# Side-chain changes in a nanobody against an anti-sigma factor antagonist

Target, an anti-sigma factor antagonist from Streptosporangium: MTRLSVTVSDHSQFSVVSLIGDLDKLSAPQFEEALAGLLTQGRVRIIIDTAGLGFCDSTGVWALLTTMRRAYEQNGWLRLAGVHGFLGRLLELTRLGEAFPIDPDVGESLRQASAGSVSAS

Starting nanobody binder, numbered sequentially along its chain: QVQLVESGGGMVQPGGSLRLSCAASGFTVSDYIMSWVRRAPGKGPEWVSYILPVKFKGLYADSVKGRFTISRDNAKNTLYLQMNSLKPEDTALYYCARYNLELLEPDYWGQGTQVTVSS

Predicted starting complex, target first:
Amino acid sequence: MTRLSVTVSDHSQFSVVSLIGDLDKLSAPQFEEALAGLLTQGRVRIIIDTAGLGFCDSTGVWALLTTMRRAYEQNGWLRLAGVHGFLGRLLELTRLGEAFPIDPDVGESLRQASAGSVSAS
Amino acid sequence: QVQLVESGGGMVQPGGSLRLSCAASGFTVSDYIMSWVRRAPGKGPEWVSYILPVKFKGLYADSVKGRFTISRDNAKNTLYLQMNSLKPEDTALYYCARYNLELLEPDYWGQGTQVTVSS
């Protein structure tokens, strides 16, 4: 039984990781293992689609932060898309919302990542 | 055994500057969310700034943005807070703290260093 679905969609220059369910103390190891697999393969440019998250706790936020650290250490990046609900409130409560690049939805993240540095300026 | 020791406080005039230091031992500061928290006379604790375990700029409370800069020196295992354009409302006891995200609060604090801004 799994409380979290982690689906990876590989693009040529980045990966989209879609989360459905709960990202919390119980599921964070599953998330971290999936992302460690991507990072080991050199897939270090990552969009996390959080639109399907029903719940997120502080362990989930820590997992997102440490994954972002690992991506940056390998000259990659990590962006969040579709932040809402528990994740959004927790980022506000902890004052960590500005720690992450956040896009309103994965569509915007795809446009940003595909356009390269010109769209970032 | 985790220890945090703040220094660098003092009295300054409005518009002045101070640099606070926090020497850490028992853990590596670059592996944690480190924070500065202040307690003004008659008030509860107010979060001032975070520095994250990623290579990012610091995060700041609105009341200090543009005036304060958090940084760390990993070789010295030391956290800093550069405070510029100080105002009387910045008068407080300033603490260095190690933030624990699971607890949603700091798990270790220093003793604090007093900053007084008065004309």
């Amino acid at each position: 039984m799994t409380r979290l679905s982690v689906t990876v969609s590989d693009h040529s220059q980045f990966s989209v990781v879609s989360l459905i369910g709960d990202l919390d103390k119980l599921s964070a190891p599953q998330f971290e293992e999936a992302l460690a697999g991507l990072l080991t393969q050199g897939r270090v440019r990552i969009i996390i689609d959080t639109a399907g998250l029903g719940f997120c706790d502080s362990t989930g936020v820590w997992a997102l932060l440490t994954t972002m650290r690992r991506a940056y250490e390998q000259n990659g990046w990590l962006r969040l898309a579709g932040v809402h609900g528990f994740l959004g409130r927790l980022l506000e409560l902890t004052r960590l919302g500005e720690a992450f690049p956040i896009d309103p939805d994965v569509g915007e993240s795809l446009r940003q990542a595909s356009a390269g540095s010109v769209s970032a300026s | 055994q985790v220890q945090l020791v703040e220094s660098g406080g003092g009295m300054v005039q409005p518009g002045g500057s101070l640099r606070l230091s926090c020497a850490a031992s028992g853990f590596t500061v670059s592996d944690y969310i480190m924070s500065w928290v202040r307690r003004a006379p008659g008030k509860g604790p107010e979060w001032v700034s975070y520095i994250l375990p990623v290579k990012f700029k610091g995060l700041y409370a609105d009341s200090v943005k543009g005036r304060f800069t958090i940084s760390r020196d990993n070789a010295k295992n030391t956290l800093y807070l550069q405070m510029n354009s100080l105002k009387p409302e910045d008068t407080a006891l300033y603490y260095c703290a190690r933030y624990n995200l699971e607890l949603l609060e700091p798990d270790y604090w220093g003793q604090g260093t007093q900053v007084t801004v008065s004309s």

All structures and binding outcomes here were predicted by computer rather than measured.

## 1. Position 59

The first variant placed valine in place of binder Leu59, which rested against target Leu96 and Glu98. It was predicted to lose much affinity relative to the template, meaning the best design so far, here the starting one. Valine touched target Arg95 and Glu98 but missed Leu96, suggesting that leucine's longer hydrophobic reach mattered.

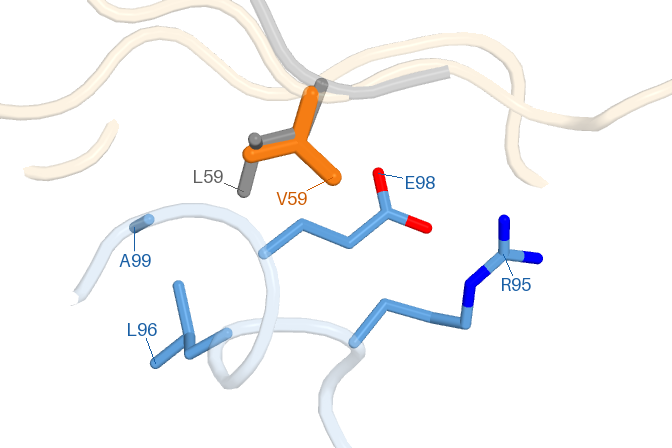
Valine (new, orange) in place of Leu59 (old, gray), with target Arg95, Leu96, Glu98 and Ala99 (blue). The close-ups each come from a single predicted structure, whose polar contacts are dashed; the description keeps to bonds found in a majority of the models.

## 2. Position 50

Glutamate went in place of binder Tyr50, which hydrogen-bonded to the target's Thr94 backbone and lay against Arg95 and Leu96. The computed verdict was detrimental. Glutamate only grazed target Thr94 and Arg95 and formed no salt bridge, so apparently nothing made up for the lost ring and hydrogen bond.

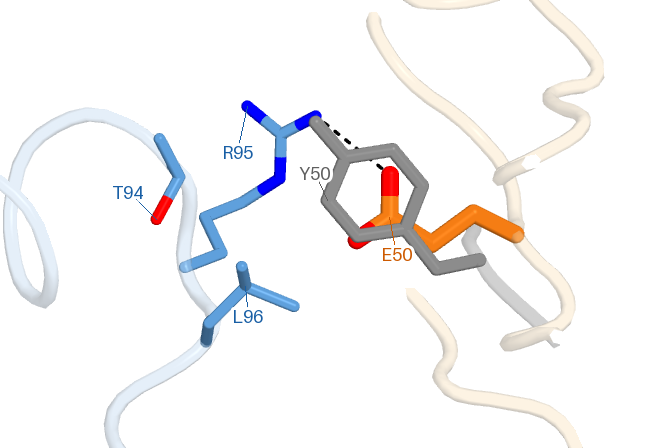
Glutamate in place of Tyr50, with target Thr94, Arg95 and Leu96.

## 3. Positions 56 and 101

The binder received tyrosine in place of Phe56, which lacked stable contacts, and phenylalanine in place of Leu101, which nestled among target Ser58, Val61, Trp62, Thr94 and Leu96. In the model, this form performed worse than the template. Phe101 lost target Thr94, perhaps because a flat ring fitted less well, although neither change was tested alone.

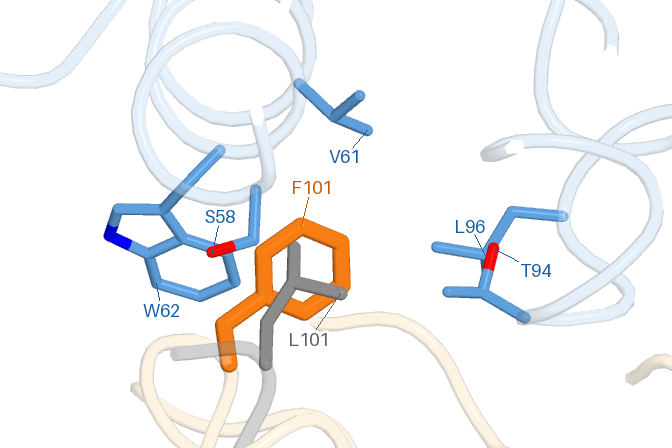
Phenylalanine in place of Leu101, with target Val61, Trp62 and Thr94.

## 4. Positions 33, 52 and 102

This variant had methionine in place of Ile33, glutamine in place of Leu52 and serine in place of Glu102. Ile33 had touched target Trp62, Leu65 and Leu96; Leu52, target Ala99; and Glu102, target Lys25 through a salt bridge. Predicted affinity worsened sharply. No reliable binding arrangement emerged, so contacts could not identify the cause.

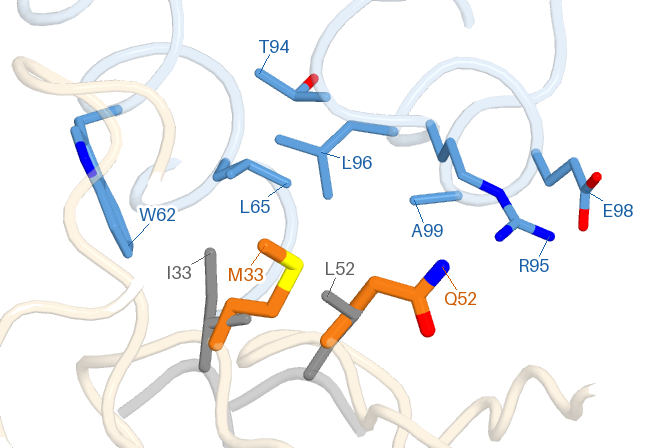
Methionine in place of Ile33 and glutamine in place of Leu52, with target Trp62, Leu65 and Ala99.

## 5. Positions 52, 59 and 99

The binder took valine in place of Leu52, tyrosine in place of Leu59 and leucine in place of Tyr99. The original leucines covered target Leu96, Glu98 and Ala99, while Tyr99 grazed target Thr94. This variant was expected to bind far less tightly than the template. Its placement was too uncertain to explain why.

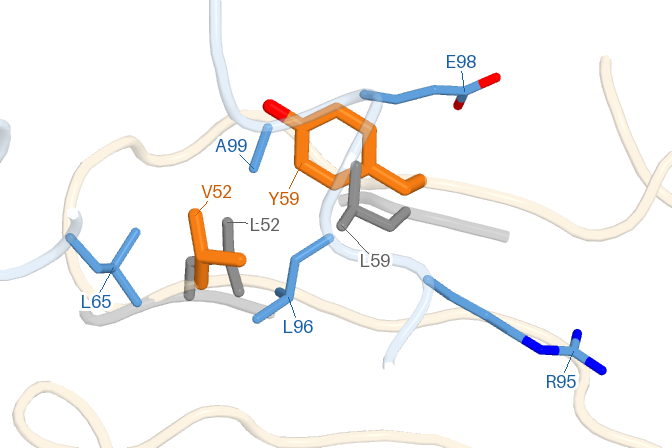
Tyrosine in place of Leu59 and valine in place of Leu52, with target Leu96, Glu98 and Ala99.

## 6. Positions 33 and 54

Tyrosine stood in place of binder Ile33, on the hydrophobic patch around target Trp62, and phenylalanine in place of Val54, beside target Arg69. The variant lost much of its predicted affinity. It could not be positioned dependably; either ring may have crowded the target helix.

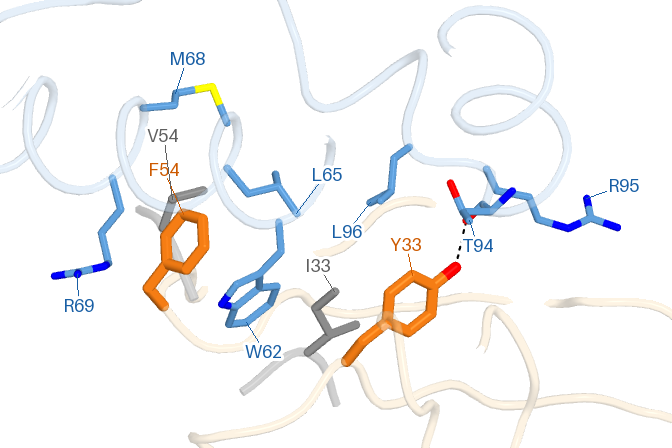
Phenylalanine in place of Val54 and tyrosine in place of Ile33, with target Trp62, Leu65 and Arg69.

## 7. Positions 30, 31 and 101

The changes were tyrosine in place of Ser30, glutamate in place of Asp31 and tyrosine in place of Leu101. Ser30 had brushed target Arg69, Asp31 had salt-bridged to it, and Leu101 had sat between target Trp62 and Thr94. The computed effect was strongly detrimental. Without a trustworthy complex, the loss could not be traced.

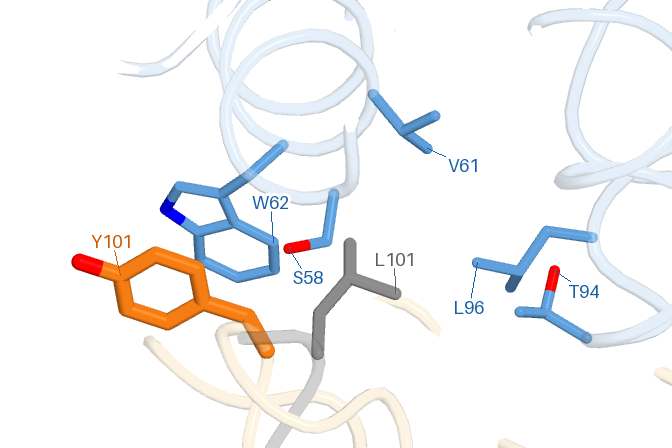
Tyrosine in place of Leu101, with target Val61, Trp62 and Thr94.

## 8. Positions 52 and 102

Isoleucine went in place of binder Leu52, next to target Ala99, and methionine in place of Glu102, the partner of target Lys25. This form was predicted to outperform the template, and both changes were carried forward. Ile52 still met target Ala99, while Met102 exchanged the salt bridge for packing against target Ser58 and Thr59. That exchange may have helped, but it was not isolated.

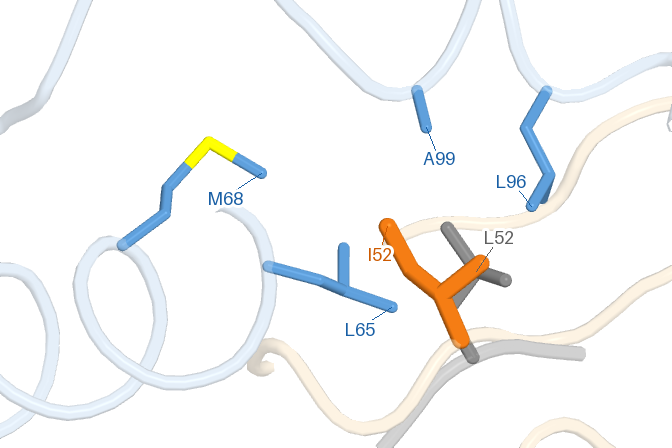
Isoleucine in place of Leu52, with target Leu65, Leu96 and Ala99.

## 9. Positions 29 and 30

The binder received phenylalanine in place of Val29, which had no lasting target contact, and glycine in place of Ser30, whose backbone hydrogen-bonded to target Arg69. Modelled affinity fell steeply. The binding geometry was unresolved; the larger residue might have distorted the CDR1 loop.

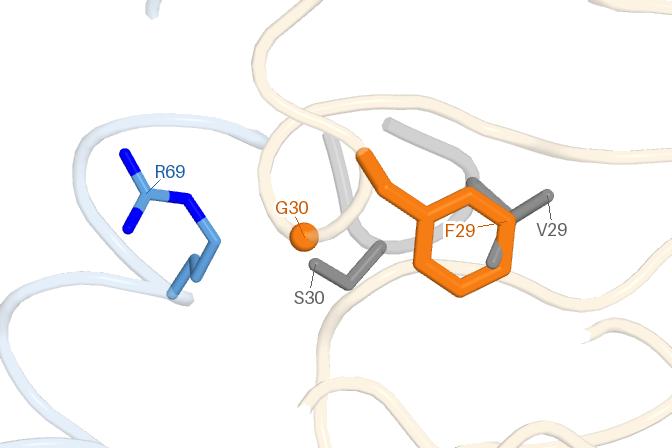
Glycine in place of Ser30 and phenylalanine in place of Val29, with target Arg69.

## 10. Position 52

The sole change was tyrosine in place of binder Ile52, which touched target Ala99. This variant was predicted to bind far less tightly than the template. No convincing complex formed, suggesting too little room for a large, polar-tipped ring.

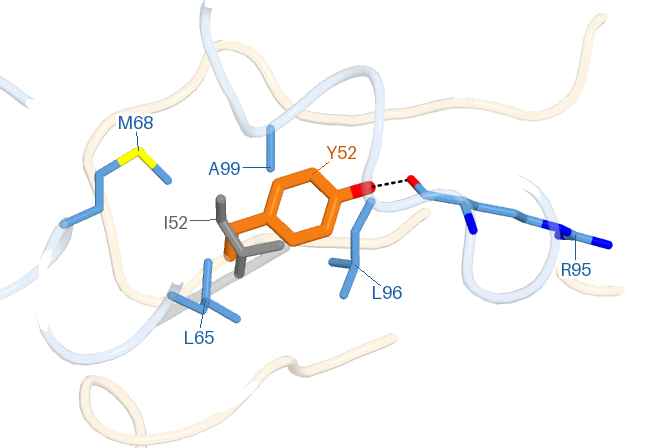
Tyrosine in place of Ile52, with target Leu65, Met68 and Ala99.

## 11. Positions 32, 52 and 102

This variant combined histidine in place of Tyr32, leucine in place of Ile52 and glutamate in place of Met102. Tyr32 had no regular partner, Ile52 met target Ala99, and Met102 met target Ser58 and Thr59. The binder roughly kept its predicted affinity, and the template stayed. Leu52 retained target Ala99, while Glu102 only skimmed target Ser58. The contacts did not explain why reversing the eighth variant's changes cost so little here.

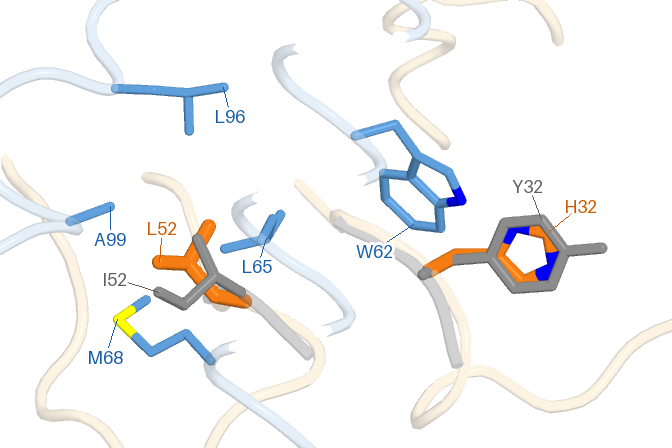
Leucine in place of Ile52 and histidine in place of Tyr32, with target Trp62, Leu65 and Ala99.

## 12. Position 106

Tyrosine went in place of binder Pro106, a CDR3 residue without persistent target contacts. The computed verdict was beneficial, making this the template. Tyr106 found no partner either, and binder Met102 lost its packing against target Ser58. An indirect effect on loop shape was plausible, since proline restricts the backbone.

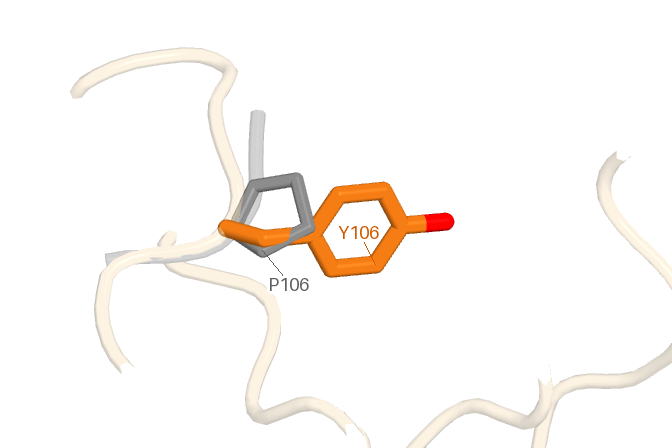
Tyrosine in place of Pro106, with no target residue near enough to draw.

## 13. Position 52

Tyrosine in place of binder Ile52, beside target Ala99, was tried with Tyr106 present. In the model, this form performed far worse than the template. Its position was again uncertain, strengthening the inference that the ring did not fit.

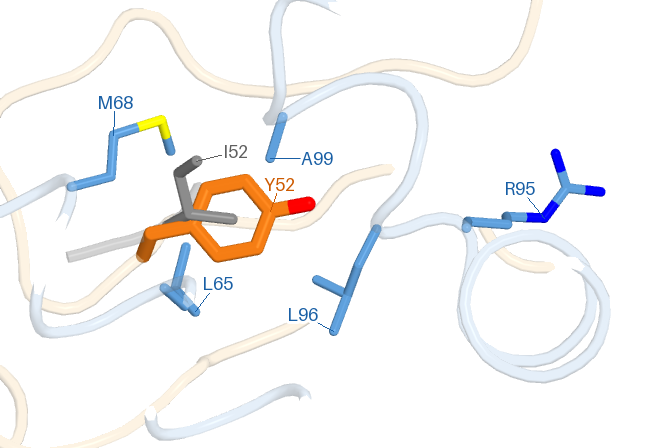
Tyrosine in place of Ile52, with target Leu65, Leu96 and Ala99.

## 14. Positions 30 and 99

The binder took glycine in place of Ser30, whose backbone bonded to target Arg69, and phenylalanine in place of Tyr99, which grazed target Thr94. Predicted affinity was maintained, and neither change was kept. Gly30 merely brushed target Arg69, while Phe99 settled against target Thr94. The effects may have been small or may have cancelled.

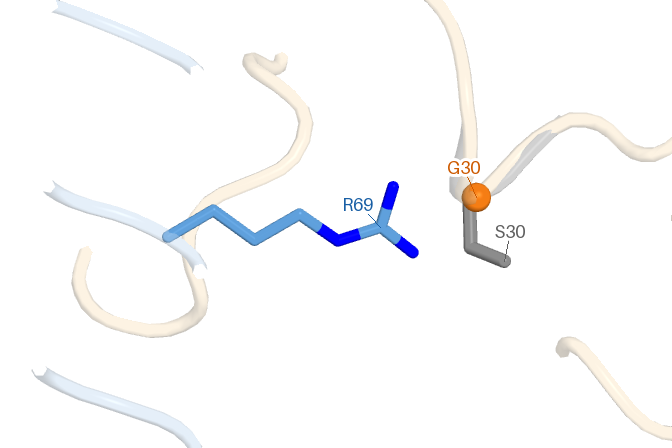
Glycine in place of Ser30, with target Arg69.

## 15. Positions 31, 33 and 101

The changes were tyrosine in place of Asp31, tryptophan in place of Ile33 and phenylalanine in place of Leu101. Asp31 had paired with target Arg69, and the others shared target Trp62 and Leu96. The variant was expected to bind much more weakly than the template. No credible arrangement appeared; lost charge pairing and crowding were both possible causes.

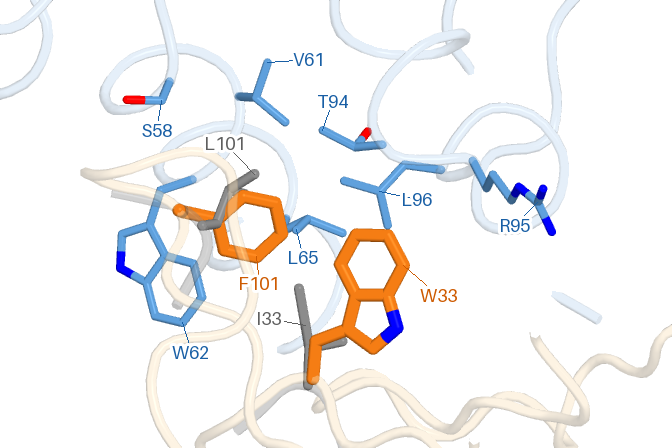
Phenylalanine in place of Leu101 and tryptophan in place of Ile33, with target Trp62, Leu65 and Leu96.

## 16. Positions 55, 56 and 102

This variant had arginine in place of Lys55, aspartate in place of Phe56 and leucine in place of Met102. Only Met102 had consistently touched the target, at Thr59 and Trp62. The variant gained predicted affinity and became the template. Arg55 lay against target Tyr72, Asp56 remained free, and Leu102 kept methionine's contacts while adding a backbone hydrogen bond to target Ser58. Arginine's flat end suits aromatic partners, so either new contact could have contributed.

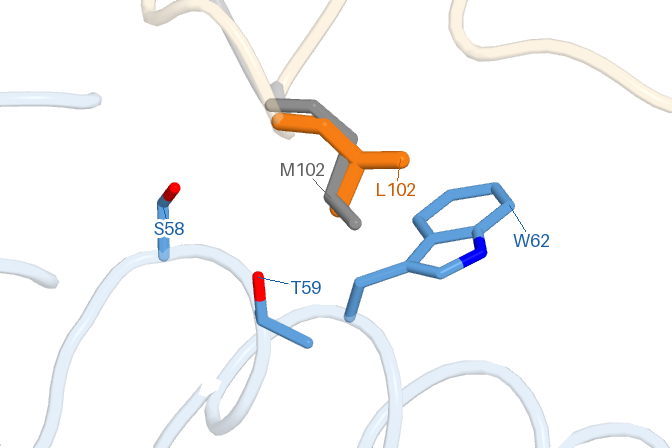
Leucine in place of Met102, with target Ser58, Thr59 and Trp62.

## 17. Positions 52 and 55

Methionine went in place of binder Ile52, beside target Ala99, and tryptophan in place of Arg55, beside target Tyr72. The pair was computed to be detrimental. Met52 added target Leu96, and Trp55 added target Leu65, Met68 and Arg69. However, binder Ile33 and Pro53 lost target Trp62, and Pro53 lost its hydrogen bond to target Arg69. The new contacts apparently displaced more valuable ones.

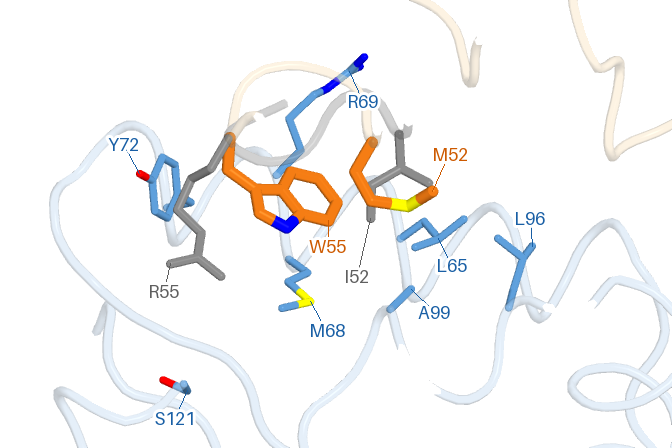
Tryptophan in place of Arg55 and methionine in place of Ile52, with target Met68, Tyr72 and Ala99.

## 18. Positions 55, 59 and 102

The binder received lysine in place of Arg55, valine in place of Leu59 and methionine in place of Leu102. Arg55 had touched target Tyr72; Leu59, target Leu96, Glu98 and Ala99; and Leu102, target Ser58, Thr59 and Trp62. This form was predicted to fare far worse than the template. Lys55 and Met102 preserved their positions' contacts, but Val59 reached only target Glu98, and binder Tyr50 lost its hydrogen bond. Given the first variant, valine was the likeliest cause.

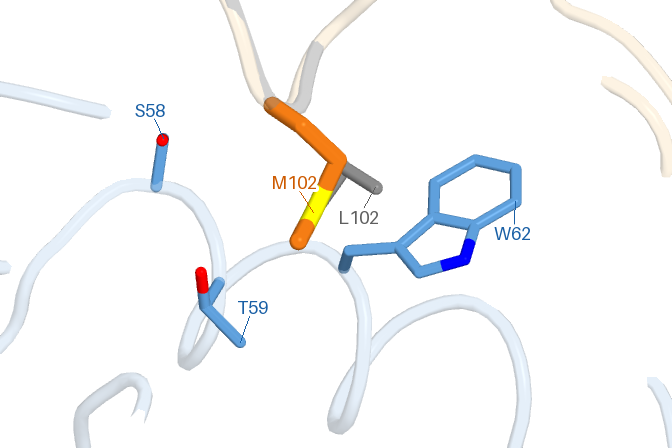
Methionine in place of Leu102, with target Ser58, Thr59 and Trp62.

## 19. Position 54

Leucine stood in place of binder Val54, which contacted target Leu65, Met68, Arg69 and Tyr72. Modelled affinity dropped greatly. Leu54 and binder Ile33 both lost target Leu65, and binder Pro53 lost target Trp62. The longer side chain may have pushed its neighbors off the helix.

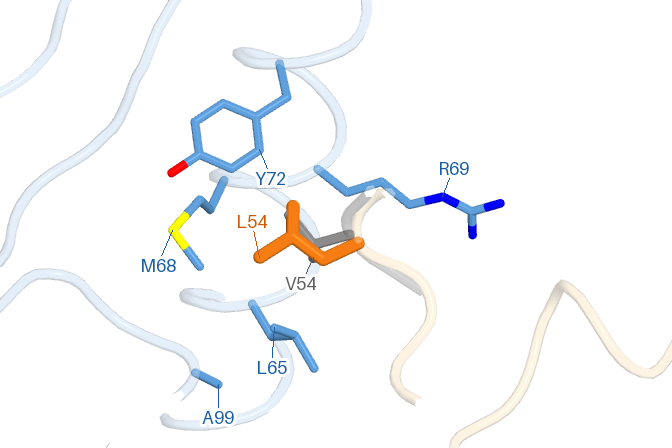
Leucine in place of Val54, with target Leu65, Met68, Arg69 and Tyr72.

## The design and its target

The sixteenth variant was the best overall, with far better predicted binding than the start. Its changed residues were Ile52, Arg55, Asp56, Leu102 and Tyr106.

Final binder: QVQLVESGGGMVQPGGSLRLSCAASGFTVSDYIMSWVRRAPGKGPEWVSYIIPVRDKGLYADSVKGRFTISRDNAKNTLYLQMNSLKPEDTALYYCARYNLLLLEYDYWGQGTQVTVSS

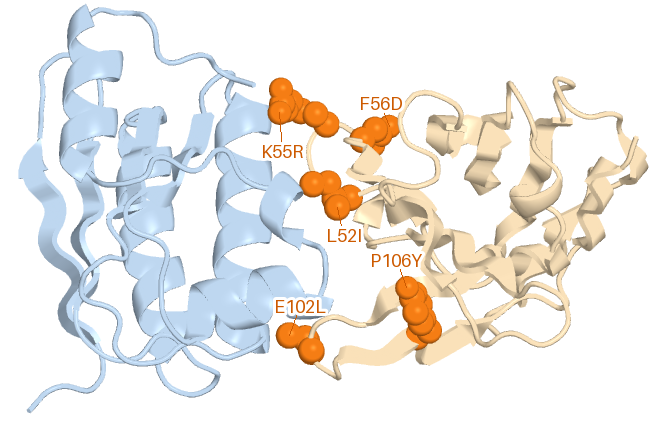
The final complex, with the target pale blue, the binder pale orange and side chains differing from the start as orange spheres.

The predictions favored medium-sized aliphatic side chains over the target's hydrophobic surface of Val61, Trp62, Leu65, Leu96 and Ala99. Binder Ile33, Ile52, Pro53, Val54, Leu59 and Leu101 covered it, with Leu102 alongside. Fit appeared exacting: single changes favored leucine over valine at binder position 59, but valine over leucine at 54.

Around this core, the favored design paired binder Asp31 with target Arg69 and binder Lys65 with target Glu98. It also bonded binder Tyr50 to the target's Thr94 backbone and laid binder Arg55 against target Tyr72. Away from the contacts, tyrosine was preferred to proline at binder position 106.

The predictions argued against glutamate at binder position 50 and tyrosine at 52. Aromatic residues at 33, 54 and 101 also looked unfavorable, although they appeared only alongside other changes, as did extra bulk that gained contacts at the expense of the packing around target Trp62.